The target is bacterial thioredoxin.

Target sequence: MASPNVIEFSETNFSQEVASGTLVVADFWAPWCGPCRQLSPVIDKIADQYAGKVKVGKVNVDENMELATKYDVATIPRIMLFKGNDQPIFLHVGTIDPTSLTKVIDQNI

Starting nanobody, numbered sequentially along its chain: QLQLVESGGGLVQAGGSMRLSCAASRNSEIHTAGWHRQAPGKQRELVAKIVGDRTTYADSVKGRFTISRDNTKNTVYLQMNSLKVEDTAVYYCAALTRDDFRFYWGQGTQVTVSS

Modelled complex:
């Protein structure tokens, strides 16, 4: 991980993290996916900007295929927001710029 | 629209061998593929996966099963040797394709191992 504030989400910790009550930003990605790698700096910036306020992390879909299936992640990259339960409150398909993502996060804190 | 089609399942005696195939319905760049299985009354579990050139196996099948890929045929294989009754399950193929960054799942093929 480029930023220490980016959480590595997996099948072992995801349910606990999304149920915590703190807003979660989850980036579903794969290392070989070019658009996903282009999104990584945005995720790093957001994780640093919201450290201590929002949980920002990534789900590597190569390693977590069942989790990707549970949330109907048909394509990557894909960003989902969660707050307090395992149903996402926001979905974005593809890359997103930091300003647009910040706006959505601020609306849901 | 890509479809994954599993074949090769059926009935086999314990100690025997069987090879499953998972063929893509069109030419595609499969980067990540996996075989999962679901036995009656159990949760679906990953059996084997291939990510680029790296293979990974569940402990329960390590040394008995081999996943492989033939990109010229757009096909992923699971060679199953020394089969046990507990290997009885529906086996599902899944693939993540590089050309559209999309997941696909097959409909499953039944493997039944009799003693």
């Amino acid at each position: 991980m480029a930023s220490p504030n980016v959480i590595e989400f997996s099948e072992t910790n995801f349910s606990q993290e999304v149920a915590s009550g703190t807003l979660v930003v989850a980036d579903f990605w794969a290392p070989w996916c070019g658009p996903c790698r282009q999104l990584s700096p945005v995720i790093d910036k957001i994780a640093d900007q919201y450290a201590g306020k929002v949980k920002v992390g990534k789900v590597n879909v190569d390693e977590n295929m069942e989790l990707a299936t549970k949330y109907d992640v048909a394509t990557i990259p894909r960003i989902m927001l969660f707050k307090g339960n395992d149903q996402p409150i926001f979905l974005h398909v593809g890359t997103i710029d930091p300003t647009s993502l910040t706006k959505v996060i601020d609306q849901n804190i | 629209q890509l479809q994954l089609v599993e074949s090769g399942g059926g009935l086999v005696q314990a100690g025997g061998s069987m090879r499953l195939s998972c063929a893509a319905s069109r030419n595609s760049e499969i980067h990540t593929a996996g075989w999962h299985r679901q036995a009656p009354g159990k949760q679906r579990e990953l059996v084997a996966k291939i990510v680029g050139d790296r293979t990974t196996y569940a402990d329960s099948v390590k040394g008995r099963f081999t996943i492989s890929r033939d990109n010229t045929k757009n096909t992923v294989y699971l060679q199953m040797n020394s089969l046990k009754v507990e290997d009885t399950a529906v086996y599902y193929c899944a693939a993540l394709t590089r050309d559209d960054f999309r997941f696909y799942w097959g409909q499953g093929t039944q493997v039944t191992v009799s003693s």

None of these binders has been made or tested, so every structure and binding effect described here is a prediction.

## Step 1: valine 51 to leucine

Val51, in the binder's CDR2, rests against target Asp62. Taken alone, the leucine variant is predicted to bind less tightly than the parent sequence, meaning the best design so far, and valine stays.

Leucine also rests on Asp62, while binder His31 gains a hydrogen bond to that aspartate and binder Thr32 meets target Met65. These contacts do not explain the decline.

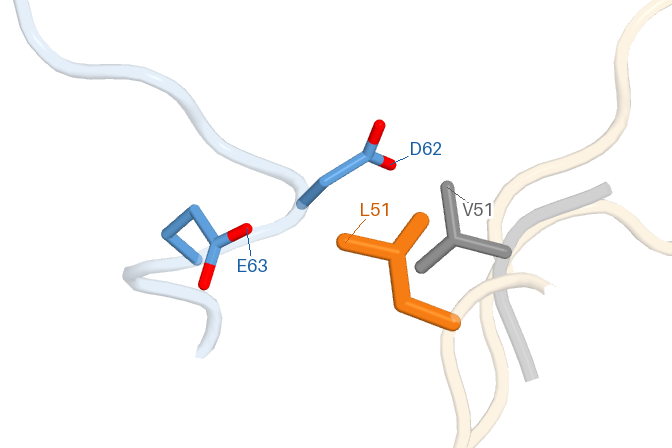
Valine 51 to leucine, with the old side chain in gray, the new one in orange, and target Asp62 and Glu63 in blue. Each close-up shows one of several predicted models, with close polar atoms joined by dashes; only those that persist from model to model count as bonds in the text.

## Step 2: histidine 31 to serine

His31, in CDR1, lies against target Trp32 and hydrogen-bonds to it. Serine is predicted to be highly beneficial for binding, and this variant becomes the parent sequence.

Ser31 keeps both interactions and adds a hydrogen bond to target Asp62, while binder Thr32 loses its own. The short hydroxyl side chain probably fits well where it can reach both the tryptophan and the aspartate.

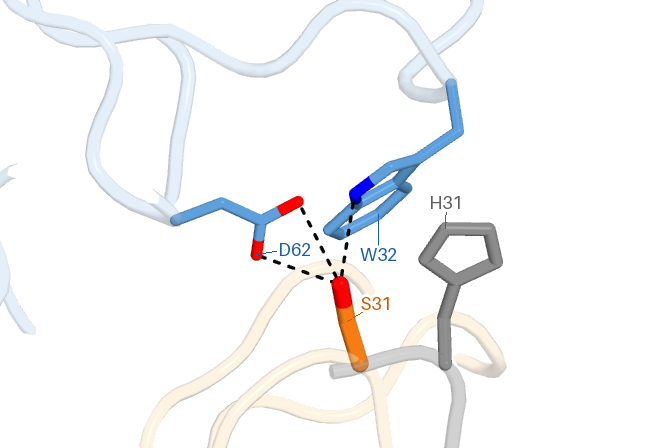
Histidine 31 to serine, with target Trp32 and Asp62.

## Step 3: leucine 96 to valine

Leu96, in CDR3, also presses against target Trp32. The valine variant's affinity is estimated to be far lower than that of the parent sequence, so leucine stays.

Valine still touches Trp32, and contacts even appear elsewhere: binder Thr32 with target Asp62 and Met65, and binder Phe103 with target Ala74. The shorter side chain may cover the indole ring less well, a loss that extra contacts need not repay.

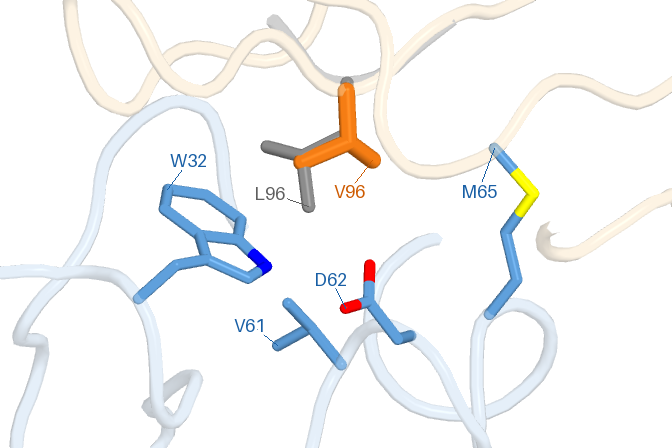
Leucine 96 to valine, with target Trp32, Val61, Asp62 and Met65.

## Step 4: arginine 54 to asparagine

Arg54, in CDR2, forms a salt bridge with target Glu63. On its own, asparagine is expected to weaken binding, and it is not kept.

Asn54 makes no lasting contact with the target. It probably lacks both the reach and the positive charge to hold the glutamate.

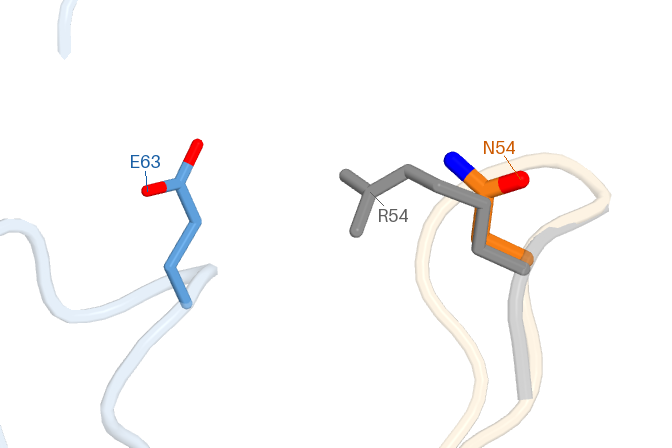
Arginine 54 to asparagine, with target Glu63.

## Step 5: phenylalanine 101 to valine

Phe101, in CDR3, nestles among target Trp32, Cys33, Pro35 and Ile76, and its backbone hydrogen-bonds to that of Ile76. Valine is predicted to be severely detrimental to binding, and the parent sequence stands.

The variant cannot be placed reliably on the target, so its contacts are unknown. Valine's branching close to the backbone may suit this loop poorly, but that is conjecture.

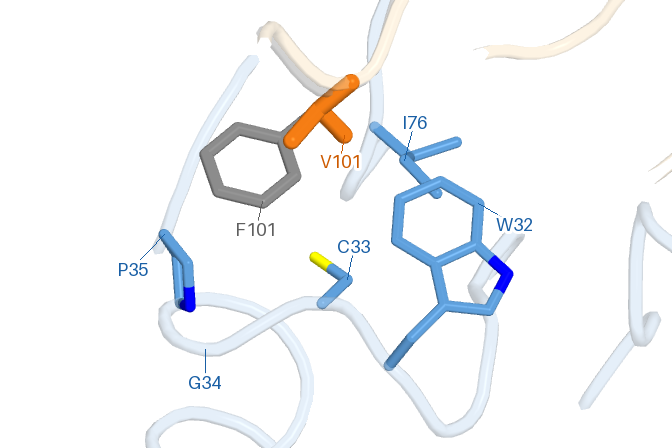
Phenylalanine 101 to valine, with target Trp32, Cys33, Pro35 and Ile76.

## Step 6: arginine 54 to serine

Serine now replaces the binder arginine that pairs with target Glu63. Affinity is estimated to fall below that of the parent sequence, so Arg54 remains.

Like asparagine, serine finds no stable partner on the target. The agreement between these neutral side chains suggests that polarity alone cannot replace the salt bridge.

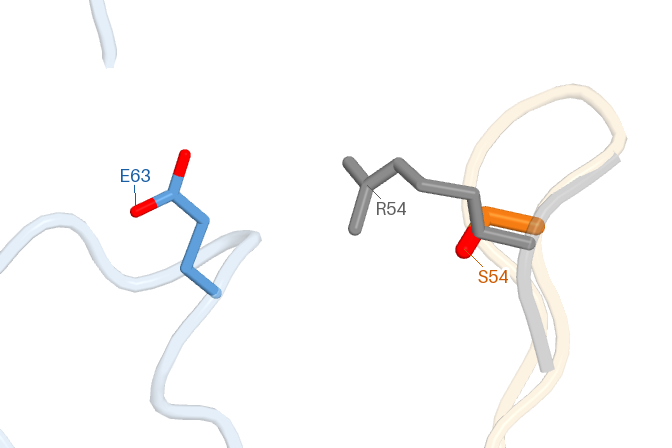
Arginine 54 to serine, with target Glu63.

## Step 7: lysine 49 to tyrosine

In the parent sequence, CDR2's Lys49 forms salt bridges with target Glu11 and Glu66, hydrogen-bonds to the backbone of Glu63 and leans on Met65. The tyrosine variant is predicted to bind less tightly and is set aside.

Tyrosine preserves the hydrogen bond and the Met65 contact but loses the salt bridges. Positive charge therefore seems to matter beside this acidic patch.

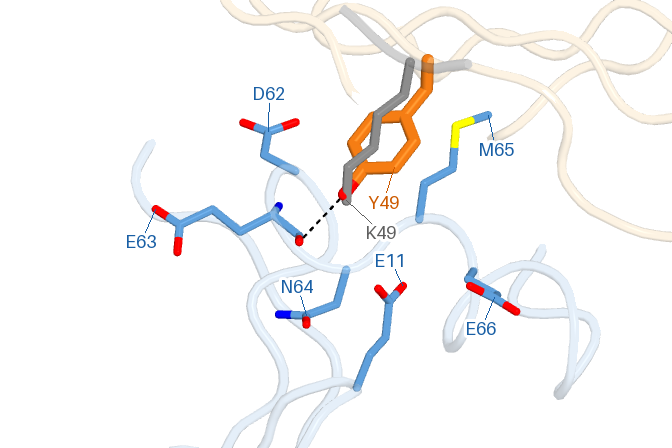
Lysine 49 to tyrosine, with target Glu11, Glu63, Met65 and Glu66.

## Step 8: valine 51 to leucine, with Ser31 present

Binder Val51 still rests on target Asp62, but the parent sequence now carries Ser31. Here leucine is predicted to be beneficial for binding, and it is carried forward.

Leu51 touches the same aspartate, so the contacts do not explain the reversal from step 1. The backgrounds differ only at binder position 31, which suggests that one substitution can change the value of another.

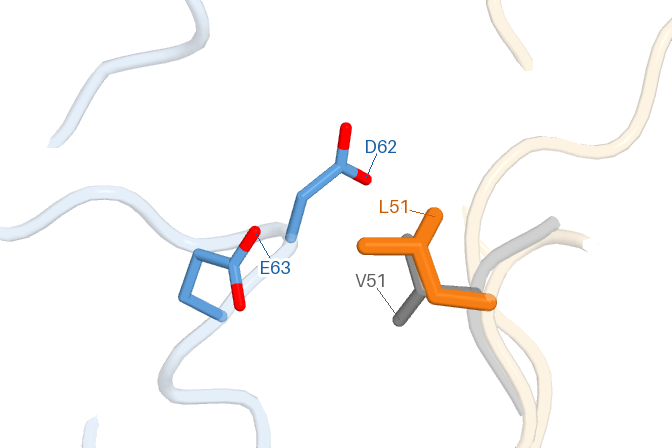
Valine 51 to leucine, with target Asp62 and Glu63.

## Step 9: phenylalanine 101 to serine

This substitution removes the binder ring that sits among target Trp32, Cys33, Pro35 and Ile76. The variant's affinity is estimated to be close to that of the parent sequence, which keeps Phe101.

Serine loses Cys33 and Pro35 but still touches Trp32 and Ile76, and the backbone hydrogen bond survives. The ring thus appears dispensable, and valine's result in step 5 more plausibly reflects its shape than a loss of bulk.

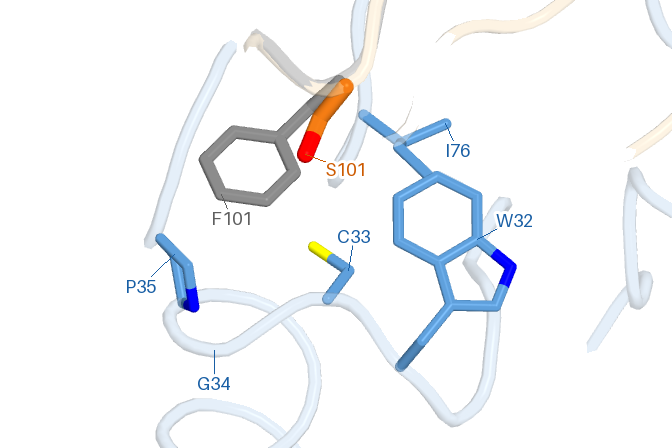
Phenylalanine 101 to serine, with target Trp32, Cys33, Pro35 and Ile76.

## Step 10: arginine 102 to tyrosine

Arg102, in CDR3, lies along target Thr75. Taken alone, the tyrosine variant is expected to bind far less tightly than the parent sequence, and it is dropped.

Tyrosine touches target Ala74 as well as Thr75, but binder Phe101 no longer packs against target Ile76. The rigid ring may disturb the seating of its neighbor.

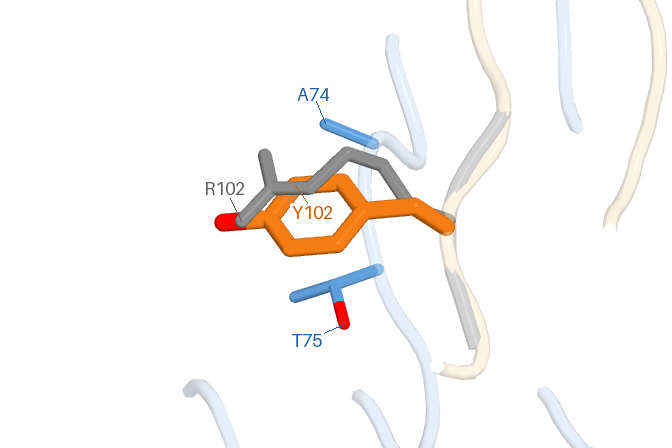
Arginine 102 to tyrosine, with target Ala74 and Thr75.

## Step 11: phenylalanine 103 to valine

Phe103, in CDR3, covers target Val61, Met65 and Ala68, and its backbone hydrogen-bonds to that of Ala74. Valine is predicted to be strongly detrimental to binding, so phenylalanine stays.

Val103 retains only the backbone bond. Binder Leu96 picks up target Val61 and Asp62, while binder Lys49 loses target Met65. Valine is probably too small to fill this hydrophobic patch.

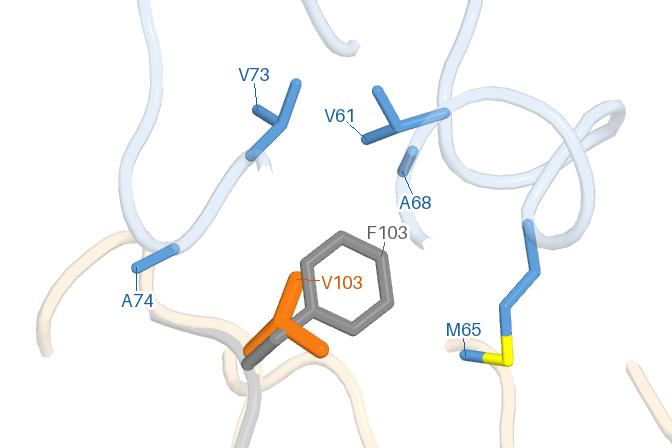
Phenylalanine 103 to valine, with target Val61, Met65, Ala68 and Ala74.

## Step 12: leucine 51 to alanine

Binder Leu51 sits against target Asp62. With alanine there, affinity is estimated to be much lower than that of the parent sequence, and leucine is retained.

Alanine only grazes the aspartate, which suggests that the position needs more than a methyl group to span the gap.

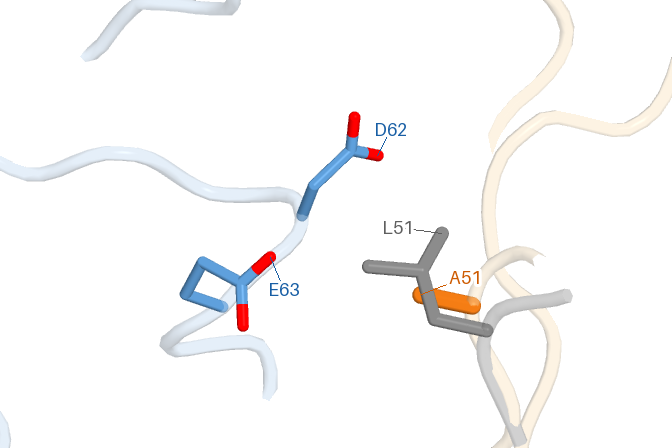
Leucine 51 to alanine, with target Asp62 and Glu63.

## Step 13: arginine 102 to asparagine

Asparagine replaces the binder arginine lying along target Thr75. This variant is predicted to bind far less tightly than the parent sequence, so Arg102 stays.

Asn102 hydrogen-bonds to both the backbone and the side chain of Thr75. Such bonds may not repay the cost of stripping water from polar groups. Considered with step 10, the result hints that arginine's flexible length or its charge matters, though no salt bridge is seen.

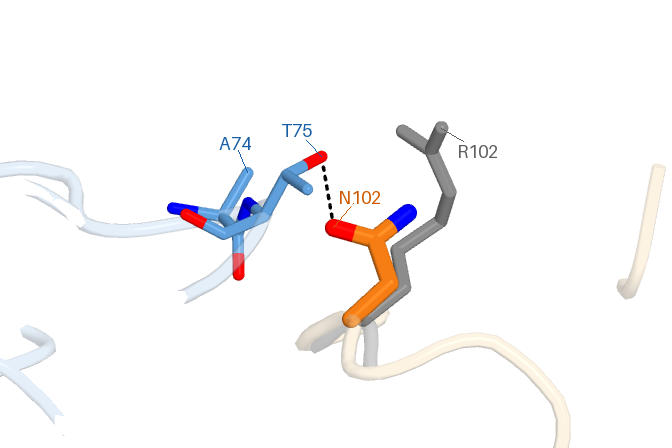
Arginine 102 to asparagine, with target Ala74 and Thr75.

## Step 14: threonine 32 to arginine

The binder's Thr32, in CDR1, touches target Asp62. Arginine is expected to be highly detrimental to binding and is not adopted.

No dependable model of the complex emerges. Although arginine could in principle pair with the aspartate, there may be too little room for it.

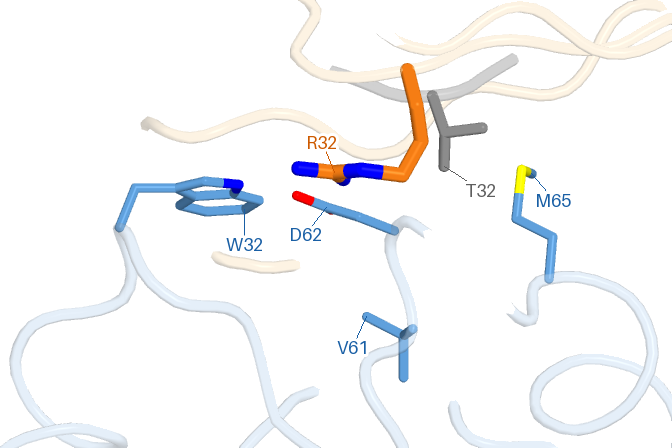
Threonine 32 to arginine, with target Trp32, Val61, Asp62 and Met65.

## Step 15: leucine 51 to aspartate

Aspartate takes the place of the binder leucine resting on target Asp62. Estimated affinity is far below that of the parent sequence, which keeps Leu51.

How this variant would sit on the target is uncertain. Repulsion is a likely cause, since the substitution would bring a negative charge near target Asp62 and Glu63.

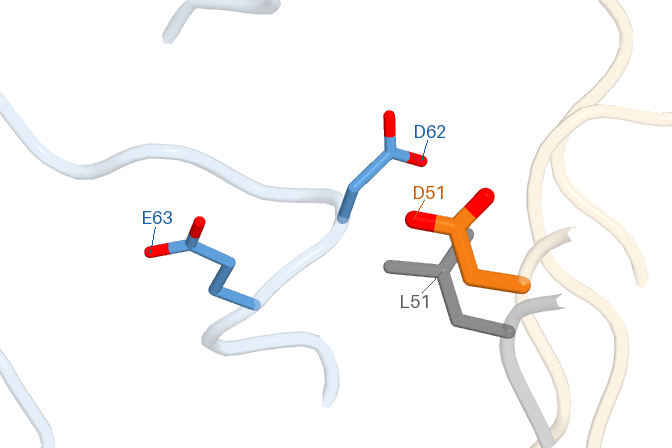
Leucine 51 to aspartate, with target Asp62 and Glu63.

## Step 16: alanine 33 to glycine

The binder's Ala33, in CDR1, just brushes target Met65. The glycine variant is predicted to bind less tightly than the parent sequence, so alanine remains.

Glycine is similarly marginal to Met65, and binder Leu96 gains a contact with target Asp62. Neither accounts for the result, though glycine may loosen the base of the loop.

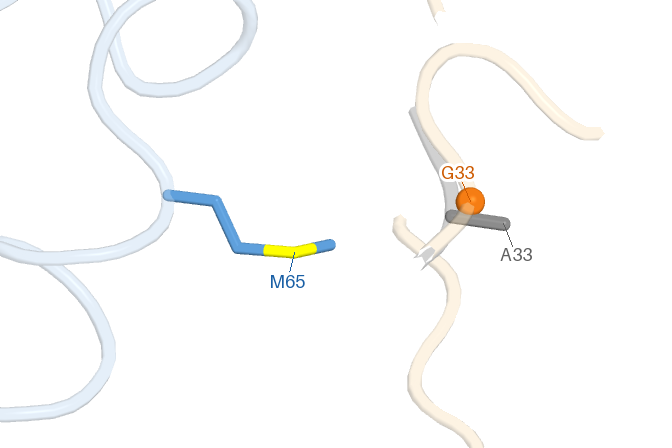
Alanine 33 to glycine, with target Met65.

## Step 17: threonine 32 to tyrosine

Tyrosine replaces binder Thr32 beside target Asp62. The substitution is computed to be very detrimental to binding, and the parent sequence is unchanged.

As with arginine, the binder finds no convincing placement. Since these large side chains differ in chemistry, crowding is the simplest inference.

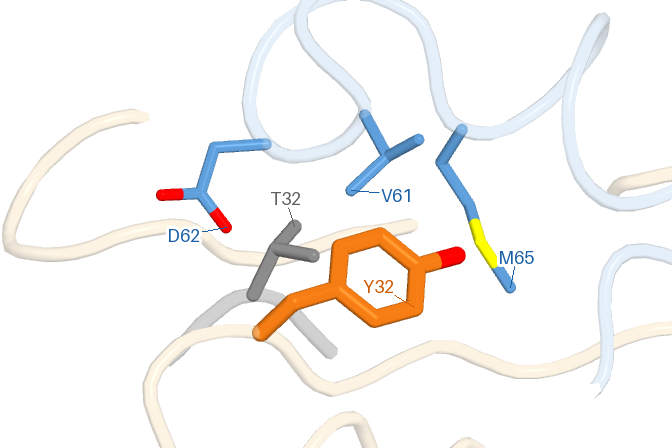
Threonine 32 to tyrosine, with target Val61, Asp62 and Met65.

## Step 18: threonine 32 to valine

Binder Thr32, in contact with target Asp62, exchanges its hydroxyl for a methyl group. The valine variant's affinity is estimated to be higher than that of the parent sequence, and it is kept.

Val32 touches target Met65 as well as Asp62, and binder Lys49 now also lies against target Glu66. Threonine's hydrogen bond to Asp62 disappears in step 2, so a nonpolar group of similar size probably makes better use of the space.

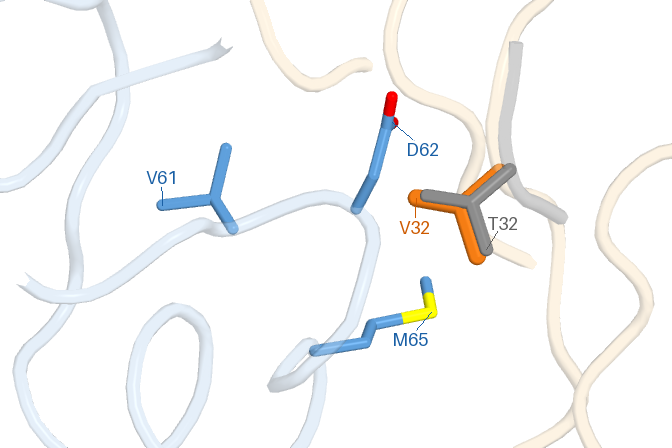
Threonine 32 to valine, with target Val61, Asp62 and Met65.

## The resulting design

The best design overall combines histidine 31 to serine, threonine 32 to valine and valine 51 to leucine. It is predicted to bind far better than the starting nanobody, and its interface is modelled with confidence.

Final sequence: QLQLVESGGGLVQAGGSMRLSCAASRNSEISVAGWHRQAPGKQRELVAKILGDRTTYADSVKGRFTISRDNTKNTVYLQMNSLKVEDTAVYYCAALTRDDFRFYWGQGTQVTVSS

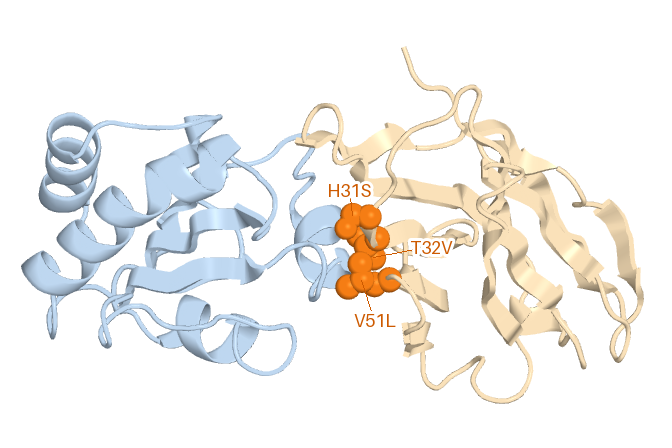
The whole final complex, with the target in pale blue, the binder in pale orange and the side chains that differ from the start as orange spheres.

## What this target wants from a binder

The predictions favor hydrophobic cover from CDR3, with Leu96 on target Trp32 and Phe103 across target Val61, Met65 and Ala68. Binder positions 101 and 103 also pair their backbones with target Ile76 and Ala74. Position 101 accepts phenylalanine or serine, while 102 prefers arginine to tyrosine or asparagine.

Around target Asp62, they favor a close fit: a small hydrogen-bonding serine at binder position 31, a compact nonpolar valine at 32 and, once Ser31 is present, leucine at 51. The target's Glu63 and Glu66 are best met by long, positive side chains, supplied by binder Arg54 and Lys49.

The predictions argue against neutralizing those charges, and against bulk at binder position 32, glycine at 33, a tiny or acidic residue at 51, and valine at 96, 101 or 103.